Fitting a minibinder to a MarR family regulator

A protein surface that mixes aromatic and aliphatic side chains with charged ones poses a double problem. A binder has to cover the greasy parts, yet it must not strip water from a polar group without offering a partner in return. Our site, on a MarR family transcriptional regulator from Pseudomonadota, is such a surface, built mostly from helices. All structures and binding effects described here come from computation rather than measurement.

Target sequence: MGASPAQNEDNEQDLRLLDEQLCFSLYTATHRIIRAYRPLLEPLGLTYVQYLVMLVLWEKAPRSVGELGSELHLDSGTLTPLLKRMEQAGLVVRERDSEDERRVLISVTDEGLDLQHKSSEIHEAMLCQVELTRPEALALRERIMALADTLRQA

Starting minibinder, 70 residues: SEAMAIARGIYRDLRRTGDFLAAKWELSLAALMFGWSDEEKEEVLRFFRENAPELSEEQIRELEEALRRN

Here is the predicted structure of the unmutated complex.
């Protein structure tokens, strides 16, 4: 990673500024994207992370808490209380796995399934707001994930 | 609660690294992502006030502002 001081600024700060700008840019974009989801998800009674849980379960259920944690990069100390609130809201069911009593399986209620038809509308609305075509959004996601994968291997 | 589990993890990393900016950013994102209530935000802020005496008053105010924006 090289510095490119096109202006007459202090070169001692260029590498620190570049690093901070990359991280700050990702933070800023993530924060604004998640905030843009809020008006789309609020009518469904979902926070953003709850929506991600539903996306995973709509694709395949039941899932163990451990499997959800792996998909979402969340530990069980975070997931368990979140899933209890989703169960209390009538969106999911938590049941002990009959084949392995150490595991809790999460499935979707009929009410939770009724929300699934809104997910394509949400995706389309978000693409419109960020002004990206689907191929552009996919390419950006791949580049960001490649960066994340490089850092995990380090 | 998940808010407190997250806050404890962020504080552990803050103590290890000293990186207040990262801690502030992670807390702001978590509050937004998990939809923390005002009560949960206050609980998290209280945790930092009580357990992180190394943070200045200005840093505590920055955490409060970051949490209130979400």
């Amino acid at each position: 990673m090289g510095a490119s001081p096109a202006q007459n600024e202090d070169n001692e700060q260029d590498l620190r500024l570049l690093d901070e700008q990359l991280c700050f840019s990702l933070y800023t974009a993530t924060h604004r994207i998640i905030r843009a989801y809020r008006p789309l998800l609020e009518p469904l009674g979902l926070t953003y992370v709850q929506y991600l849980v539903m996306l995973v379960l709509w694709e395949k259920a039941p899932r163990s808490v451990g499997e959800l944690g792996s998909e979402l990069h969340l530990d069980s100390g975070t997931l368990t209380p979140l899933l209890k609130r989703m169960e209390q809201a009538g969106l999911v069911v938590r049941e002990r796995d009959s084949e392995d009593e150490r595991r809790v399986l999460i499935s979707v209620t009929d009410e939770g399934l009724d929300l699934q038809h809104k997910s394509s509308e949400i995706h389309e609305a978000m693409l419109c707001q960020v002004e990206l075509t689907r191929p552009e959004a996919l390419a950006l996601r791949e580049r960001i994930m490649a960066l994340a994968d490089t850092l995990r291997q380090a | 609660s998940e808010a407190m589990a997250i806050a404890r993890g962020i504080y552990r990393d803050l103590r290890r690294t000293g990186d207040f900016l990262a801690a502030k950013w992670e807390l702001s994102l978590a509050a937004l992502m998990f939809g923390w209530s005002d009560e949960e935000k206050e609980e998290v802020l209280r945790f930092f006030r009580e357990n992180a005496p190394e943070l200045s008053e200005e840093q505590i105010r920055e955490l409060e502002e970051a949490l209130r924006r979400n």

The binder's second helix supplies most of the starting contacts, running from target Cys23, Phe24 and Tyr27, past His31 and Ile34, to Tyr48, Val49 and Leu82. Its first helix meets target Thr78, and its C-terminus reaches target His31 and Arg38. Each mutant carries one or two swaps and is compared with the template, the best design up to that point.

We begin with Trp25Arg, in the binder's second helix, where the tryptophan lies against target Cys23, Phe24 and Tyr27. This mutant ranks far higher and becomes the template. The arginine still rests on Phe24 and Tyr27 and adds a salt bridge to target Glu20, although binder Leu29 loses touch with Tyr27. Arginine probably suits the spot because it can lie along aromatic rings while bringing positive charge near an acid.

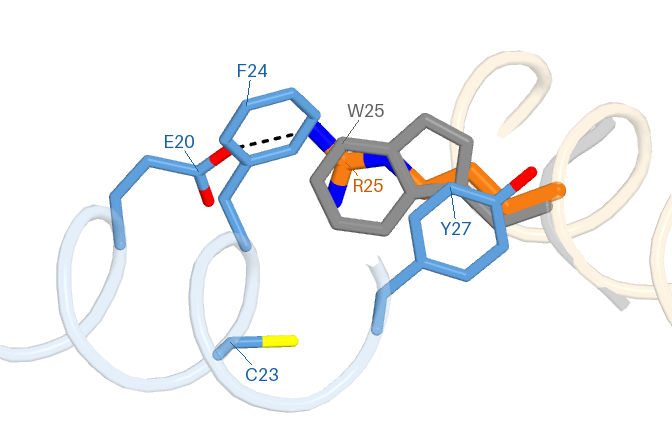
Trp25Arg beside target Glu20, Cys23, Phe24 and Tyr27, with the old side chain gray, the new one orange and target residues blue. Each close-up shows one of several predicted models, with close polar atoms joined by dashes; the text goes by what most predictions agree on, which may be fewer bonds.

Next, Ile6Leu is paired with Leu29Tyr. Binder Ile6, in the first helix, touches target Thr78, while Leu29, in the second, sits against target Thr30 and His31. The pair is predicted to bind much worse. No reliable placement of the binder emerges. A tyrosine ring may be too large for position 29, but the two swaps cannot be judged separately.

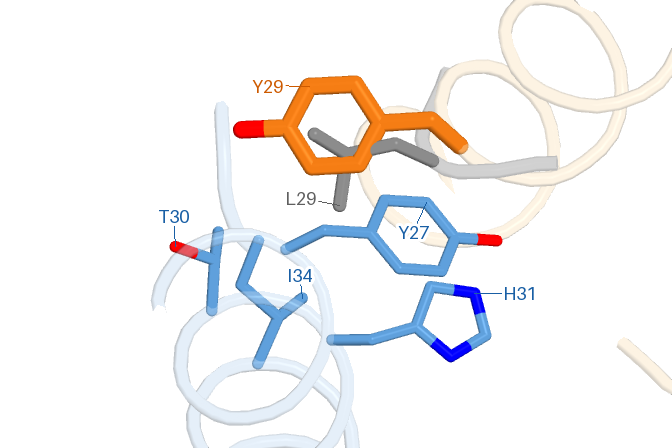
Leu29Tyr with target Tyr27, Thr30, His31 and Ile34.

Phe34Lys replaces a ring in the binder's second helix that nestles among target Val49, Leu74, Thr78 and Leu82. The swap is expected to hurt greatly, and the model cannot dock the mutant with confidence. Those neighbors are largely nonpolar, so a lysine would probably pay to bury its charge and get nothing back.

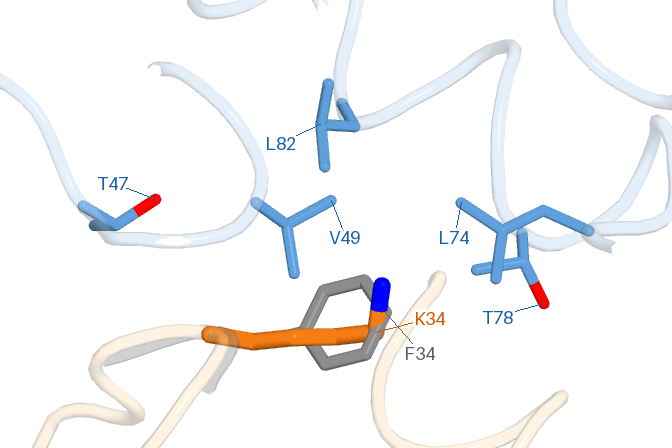
Phe34Lys, overlaid on the earlier design's pose, among target Val49, Leu74, Thr78 and Leu82.

Arg25Met exchanges the binder arginine that pairs with target Glu20 and covers Phe24 and Tyr27. This mutant ranks lower. Methionine keeps only the Tyr27 contact. Since both tryptophan and methionine trail arginine, a greasy side chain alone seems insufficient here.

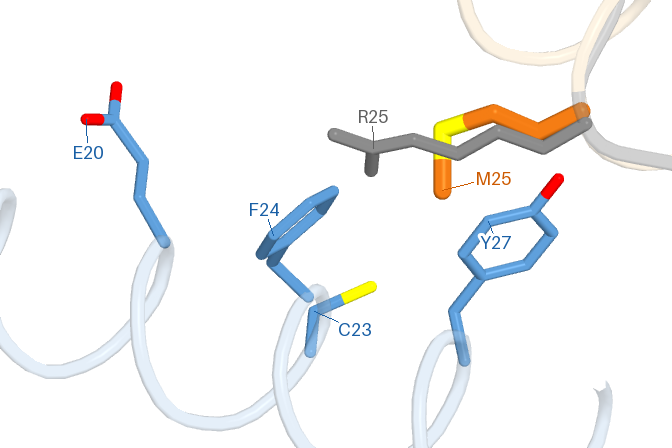
Arg25Met near target Glu20, Phe24 and Tyr27.

Now consider Leu32Met with Arg69Asn. Binder Leu32, in the second helix, lies against target His31, Ile34 and Arg35, and Arg69, in the fourth, makes a backbone hydrogen bond with Arg35. The combination is inferior by the score. Methionine keeps the leucine's partners, but Asn69 only grazes Arg35, and binder Asn70 loses its hydrogen bonds to target His31, Arg35 and Arg38. A loosened C-terminus is a plausible cause, though either swap could be responsible.

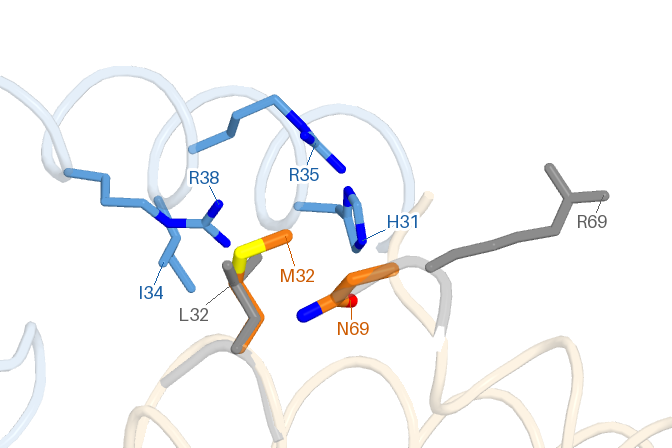
Leu32Met and Arg69Asn with target His31, Ile34, Arg35 and Arg38.

Ile6His puts an imidazole in place of the binder isoleucine resting on target Thr78. It is predicted to bind worse. The histidine still meets Thr78, so the contacts offer no clear explanation. A flat, polar ring may simply fit less well than a branched aliphatic group.

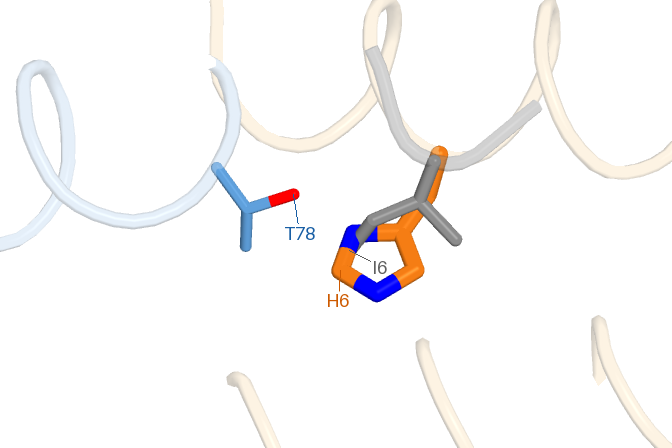
Ile6His next to target Thr78.

Glu2Gln is then combined with Arg25Met. Binder Glu2, in the first helix, lies on target Thr78 and Pro81 and forms a salt bridge with Arg85, while Arg25 engages target Glu20, Phe24 and Tyr27. Together they rank far worse. Gln2 keeps the packing without the salt bridge, Met25 holds only Tyr27, and binder Leu29 regains that tyrosine. Arg25Met alone costs less, which suggests that the charge at position 2 matters too.

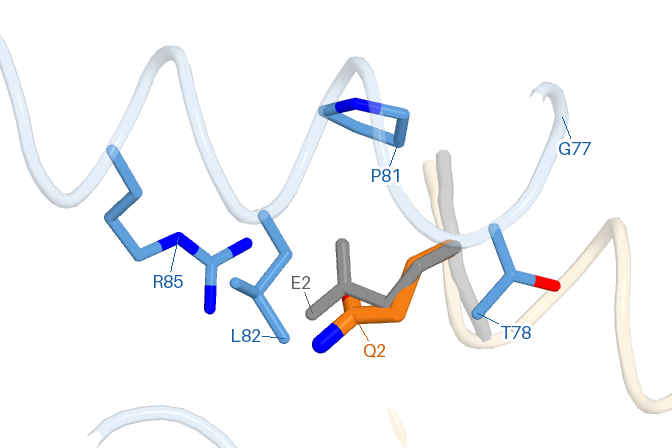
Glu2Gln with target Thr78, Pro81, Leu82 and Arg85.

Ser28Met lengthens a small residue in the binder's second helix that hydrogen bonds to target His31. This swap is expected to hurt. Methionine merely brushes Tyr27 and His31, and backbone hydrogen bonds vanish elsewhere, from binder Met33 to target Tyr48, Arg69 to Arg35, and Asn70 to Arg38. Such scattered losses suggest that the longer side chain nudges the binder out of position.

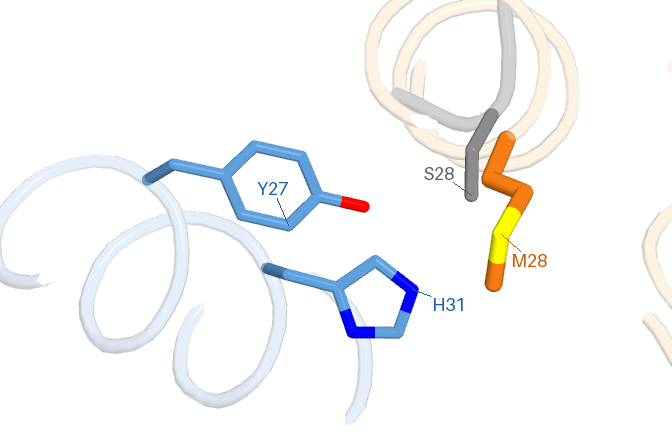
Ser28Met beside target Tyr27 and His31.

Asn51His changes a residue in the binder's third helix that has no lasting contact with the target. The ranking is essentially unchanged, and the template stays. Histidine also finds no steady partner, which is probably why the swap matters so little.

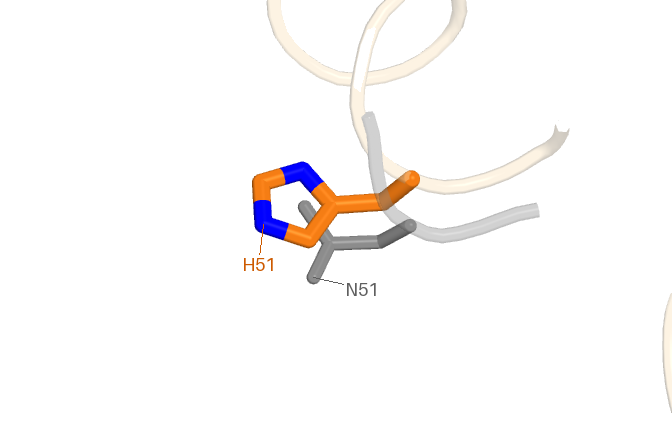
Asn51His, with no target residue close enough to draw.

Trp36Phe shrinks an aromatic residue in a binder loop, likewise without a lasting target contact. The mutant ranks better, so Phe36 joins Arg25 in the template. Phenylalanine does not engage the target either, leaving the gain unexplained by contacts. It might help settle the loop that follows the main binding helix.

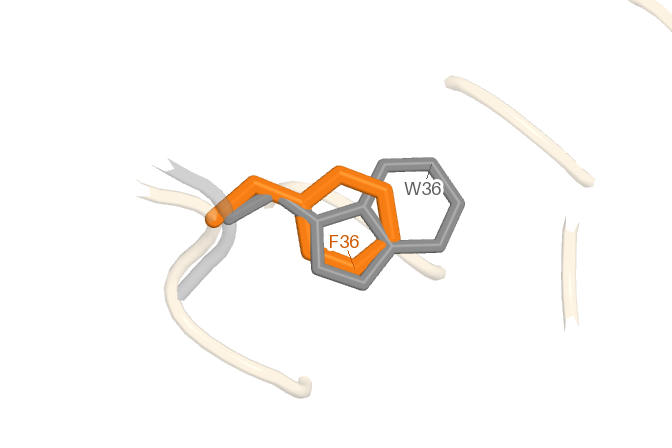
Trp36Phe, with no target residue within drawing range.

In the binder's first helix, Glu2Gln is paired with Ala5Phe. Glu2 here touches target Thr78 and Leu82 and pairs with Arg85, while Ala5 skims target Gly77 and Thr78. This mutant is far inferior by the score, and its position on the target is uncertain. Losing the charge and crowding a ring into an alanine's space could both contribute.

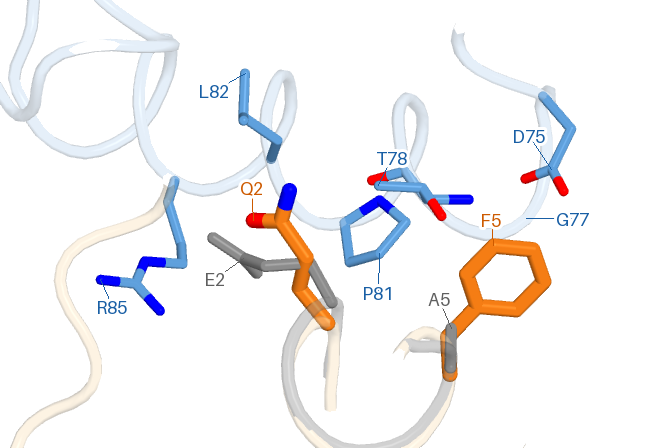
Glu2Gln and Ala5Phe, overlaid on the earlier design's pose, near target Gly77, Thr78, Pro81 and Arg85.

Ile6His returns on the template containing Phe36, where the isoleucine still rests on target Thr78. This time it ranks much lower. Histidine hardly reaches Thr78, binder Glu2 loses that threonine, and binder Leu29 trades target Thr30 for Tyr27. The ring seems to disturb how the first helix sits, and the size of the penalty appears to depend on the surrounding design.

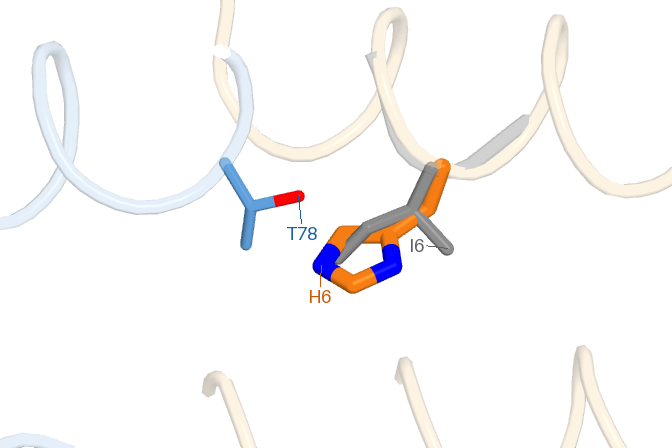
Ile6His and target Thr78.

Glu26Gln removes a charge from the binder's second helix, at a position with no consistent target partner. Predicted binding stays about level, and the swap is not kept. Glutamine has no consistent partner either, so this charge appears dispensable.

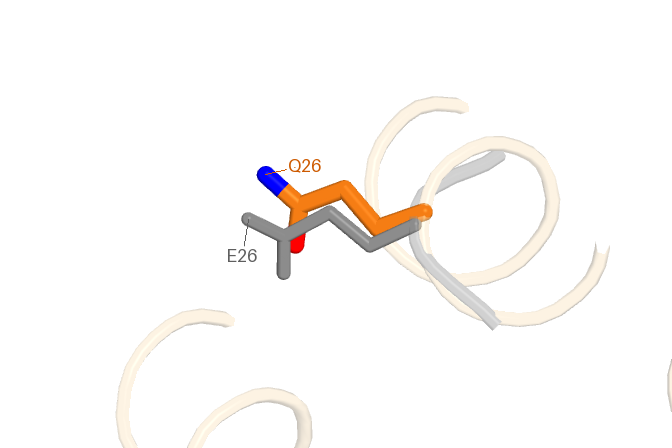
Glu26Gln, with no target residue near enough to show.

Arg25Glu comes with Asn70Leu. In this template binder Arg25 lies on target Phe24 and Tyr27 without the Glu20 salt bridge, and the terminal Asn70 hydrogen bonds to target His31 and Arg35 and, through a backbone bond, Arg38. The pair is expected to hurt badly. Glu25 retains only Tyr27, and Leu70 just grazes the arginines. Binder Ser28 loses its bond to His31, Leu29 its contact with Thr30, and Met33 its backbone bond to Tyr48. Repulsion from Glu20 and the loss of the asparagine's amide are both plausible causes.

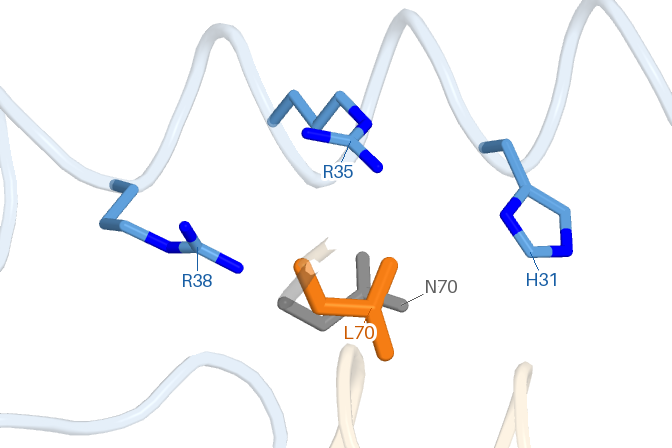
Asn70Leu with target His31, Arg35 and Arg38.

Ile6Lys and Leu32Phe alter the binder residues that touch, respectively, target Thr78 and the cluster of His31, Ile34 and Arg35. The mutant is predicted to bind far worse. No dependable docked structure results. The lysine's charge or the phenylalanine's bulk may be at fault, and we cannot tell which.

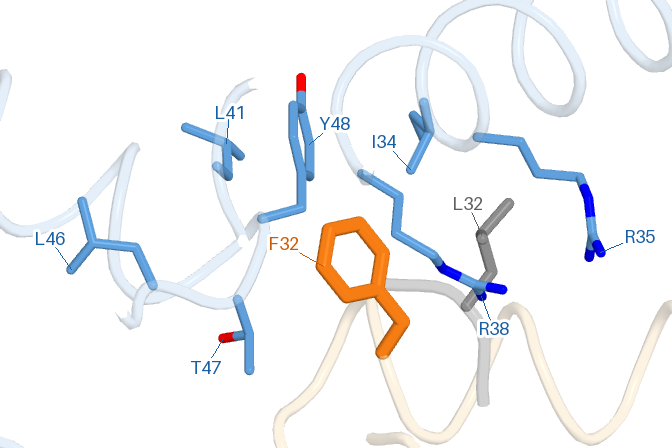
Leu32Phe among target Ile34, Arg35, Arg38 and Tyr48.

Leu29Gln substitutes an amide for the binder leucine against target Thr30 and His31. It ranks far lower. Glutamine makes only glancing contact with Tyr27, Thr30, His31 and Ile34, and binder Ser28 and Asn70 both lose their hydrogen bonds to His31. A snug nonpolar side chain here probably steadies the polar contacts around it.

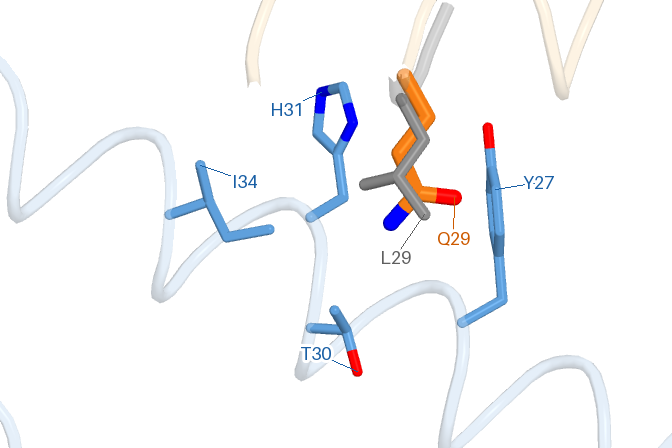
Leu29Gln near target Tyr27, Thr30, His31 and Ile34.

Ile6Val and Ser28Ala each trim a binder side chain, the first resting on target Thr78 and the second hydrogen bonded to target His31. The mutant is superior by the score, and both swaps enter the template. Val6 only skims Thr78, Ala28 lightly touches Tyr27, and binder Phe34 loses target Leu74, so the contacts do not account for the gain. Alanine favors helices more than serine does, and smaller residues may ease the fit, but neither swap can take the credit alone.

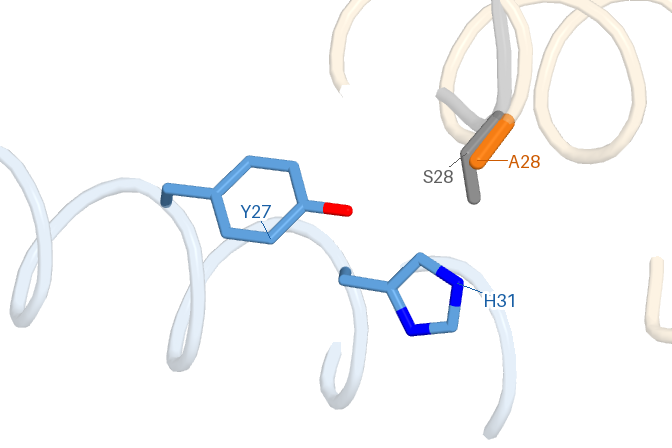
Ser28Ala beside target Tyr27 and His31.

Glu2Thr shortens and neutralizes the binder residue that now lies across target Thr78, Pro81 and Leu82 and pairs with Arg85. This mutant ranks much worse. Threonine makes a hydrogen bond to the backbone of Thr78 but gives up the packing and the salt bridge. As with the glutamine mutants, the likely lesson is that Arg85 needs an acid long enough to reach it.

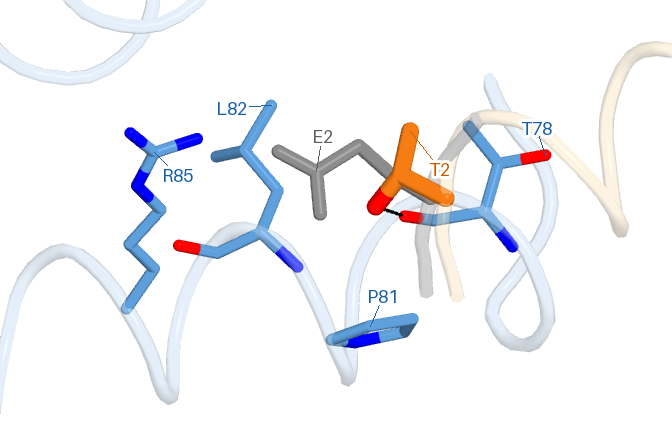
Glu2Thr with target Thr78, Pro81, Leu82 and Arg85.

Leu32Asp places an acid where the binder's leucine meets target His31, Ile34 and Arg35. It is predicted to bind worse. Aspartate hydrogen bonds to His31, still lies against His31 and Arg35, and forms salt bridges with Arg35 and Arg38, but it leaves Ile34. The new polar bonds apparently do not repay the lost nonpolar contact and the cost of shedding water.

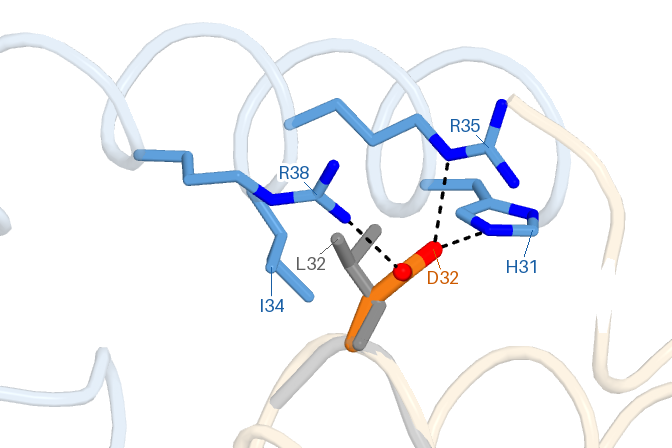
Leu32Asp among target His31, Ile34, Arg35 and Arg38.

The best design overall carries Ile6Val, Trp25Arg, Ser28Ala and Trp36Phe. It ranks far higher than the start, and its interface is predicted with confidence.

Final sequence: SEAMAVARGIYRDLRRTGDFLAAKRELALAALMFGFSDEEKEEVLRFFRENAPELSEEQIRELEEALRRN

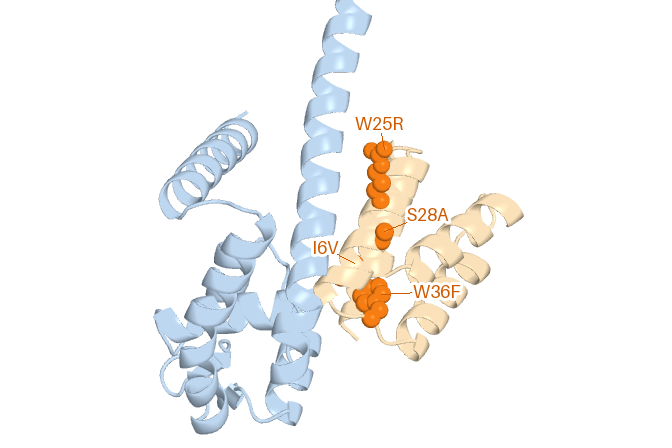
The whole final complex, with the target pale blue, the binder pale orange and side chains that differ from the start as orange spheres.

For this target, the predictions favor a binder helix with a nonpolar face: leucine at 29 against target Thr30 and His31, leucine at 32 reaching Ile34, and phenylalanine at 34 against Val49, Thr78 and Leu82. Binder Met33, never varied, sits on target Ile34, Tyr48 and Val49 and makes backbone hydrogen bonds with the latter two.

Around that face, they favor glutamate at binder position 2 for target Arg85, which binder Glu40 also pairs with, and arginine at 25 over target Phe24 and Tyr27, although its salt bridge to Glu20 does not persist. Binder Arg69 and Asn70 hold the final design's hydrogen bonds to target His31, Arg35 and Arg38, but are varied only alongside other swaps. Small residues at 6 and 28 are favored as a pair, as is phenylalanine at 36, away from the interface.

The predictions argue against charged or polar side chains at binder positions 29, 32 and 34, even when they add salt bridges, and against histidine at 6, a long side chain at 28, or the loss of charge at 2 or 25.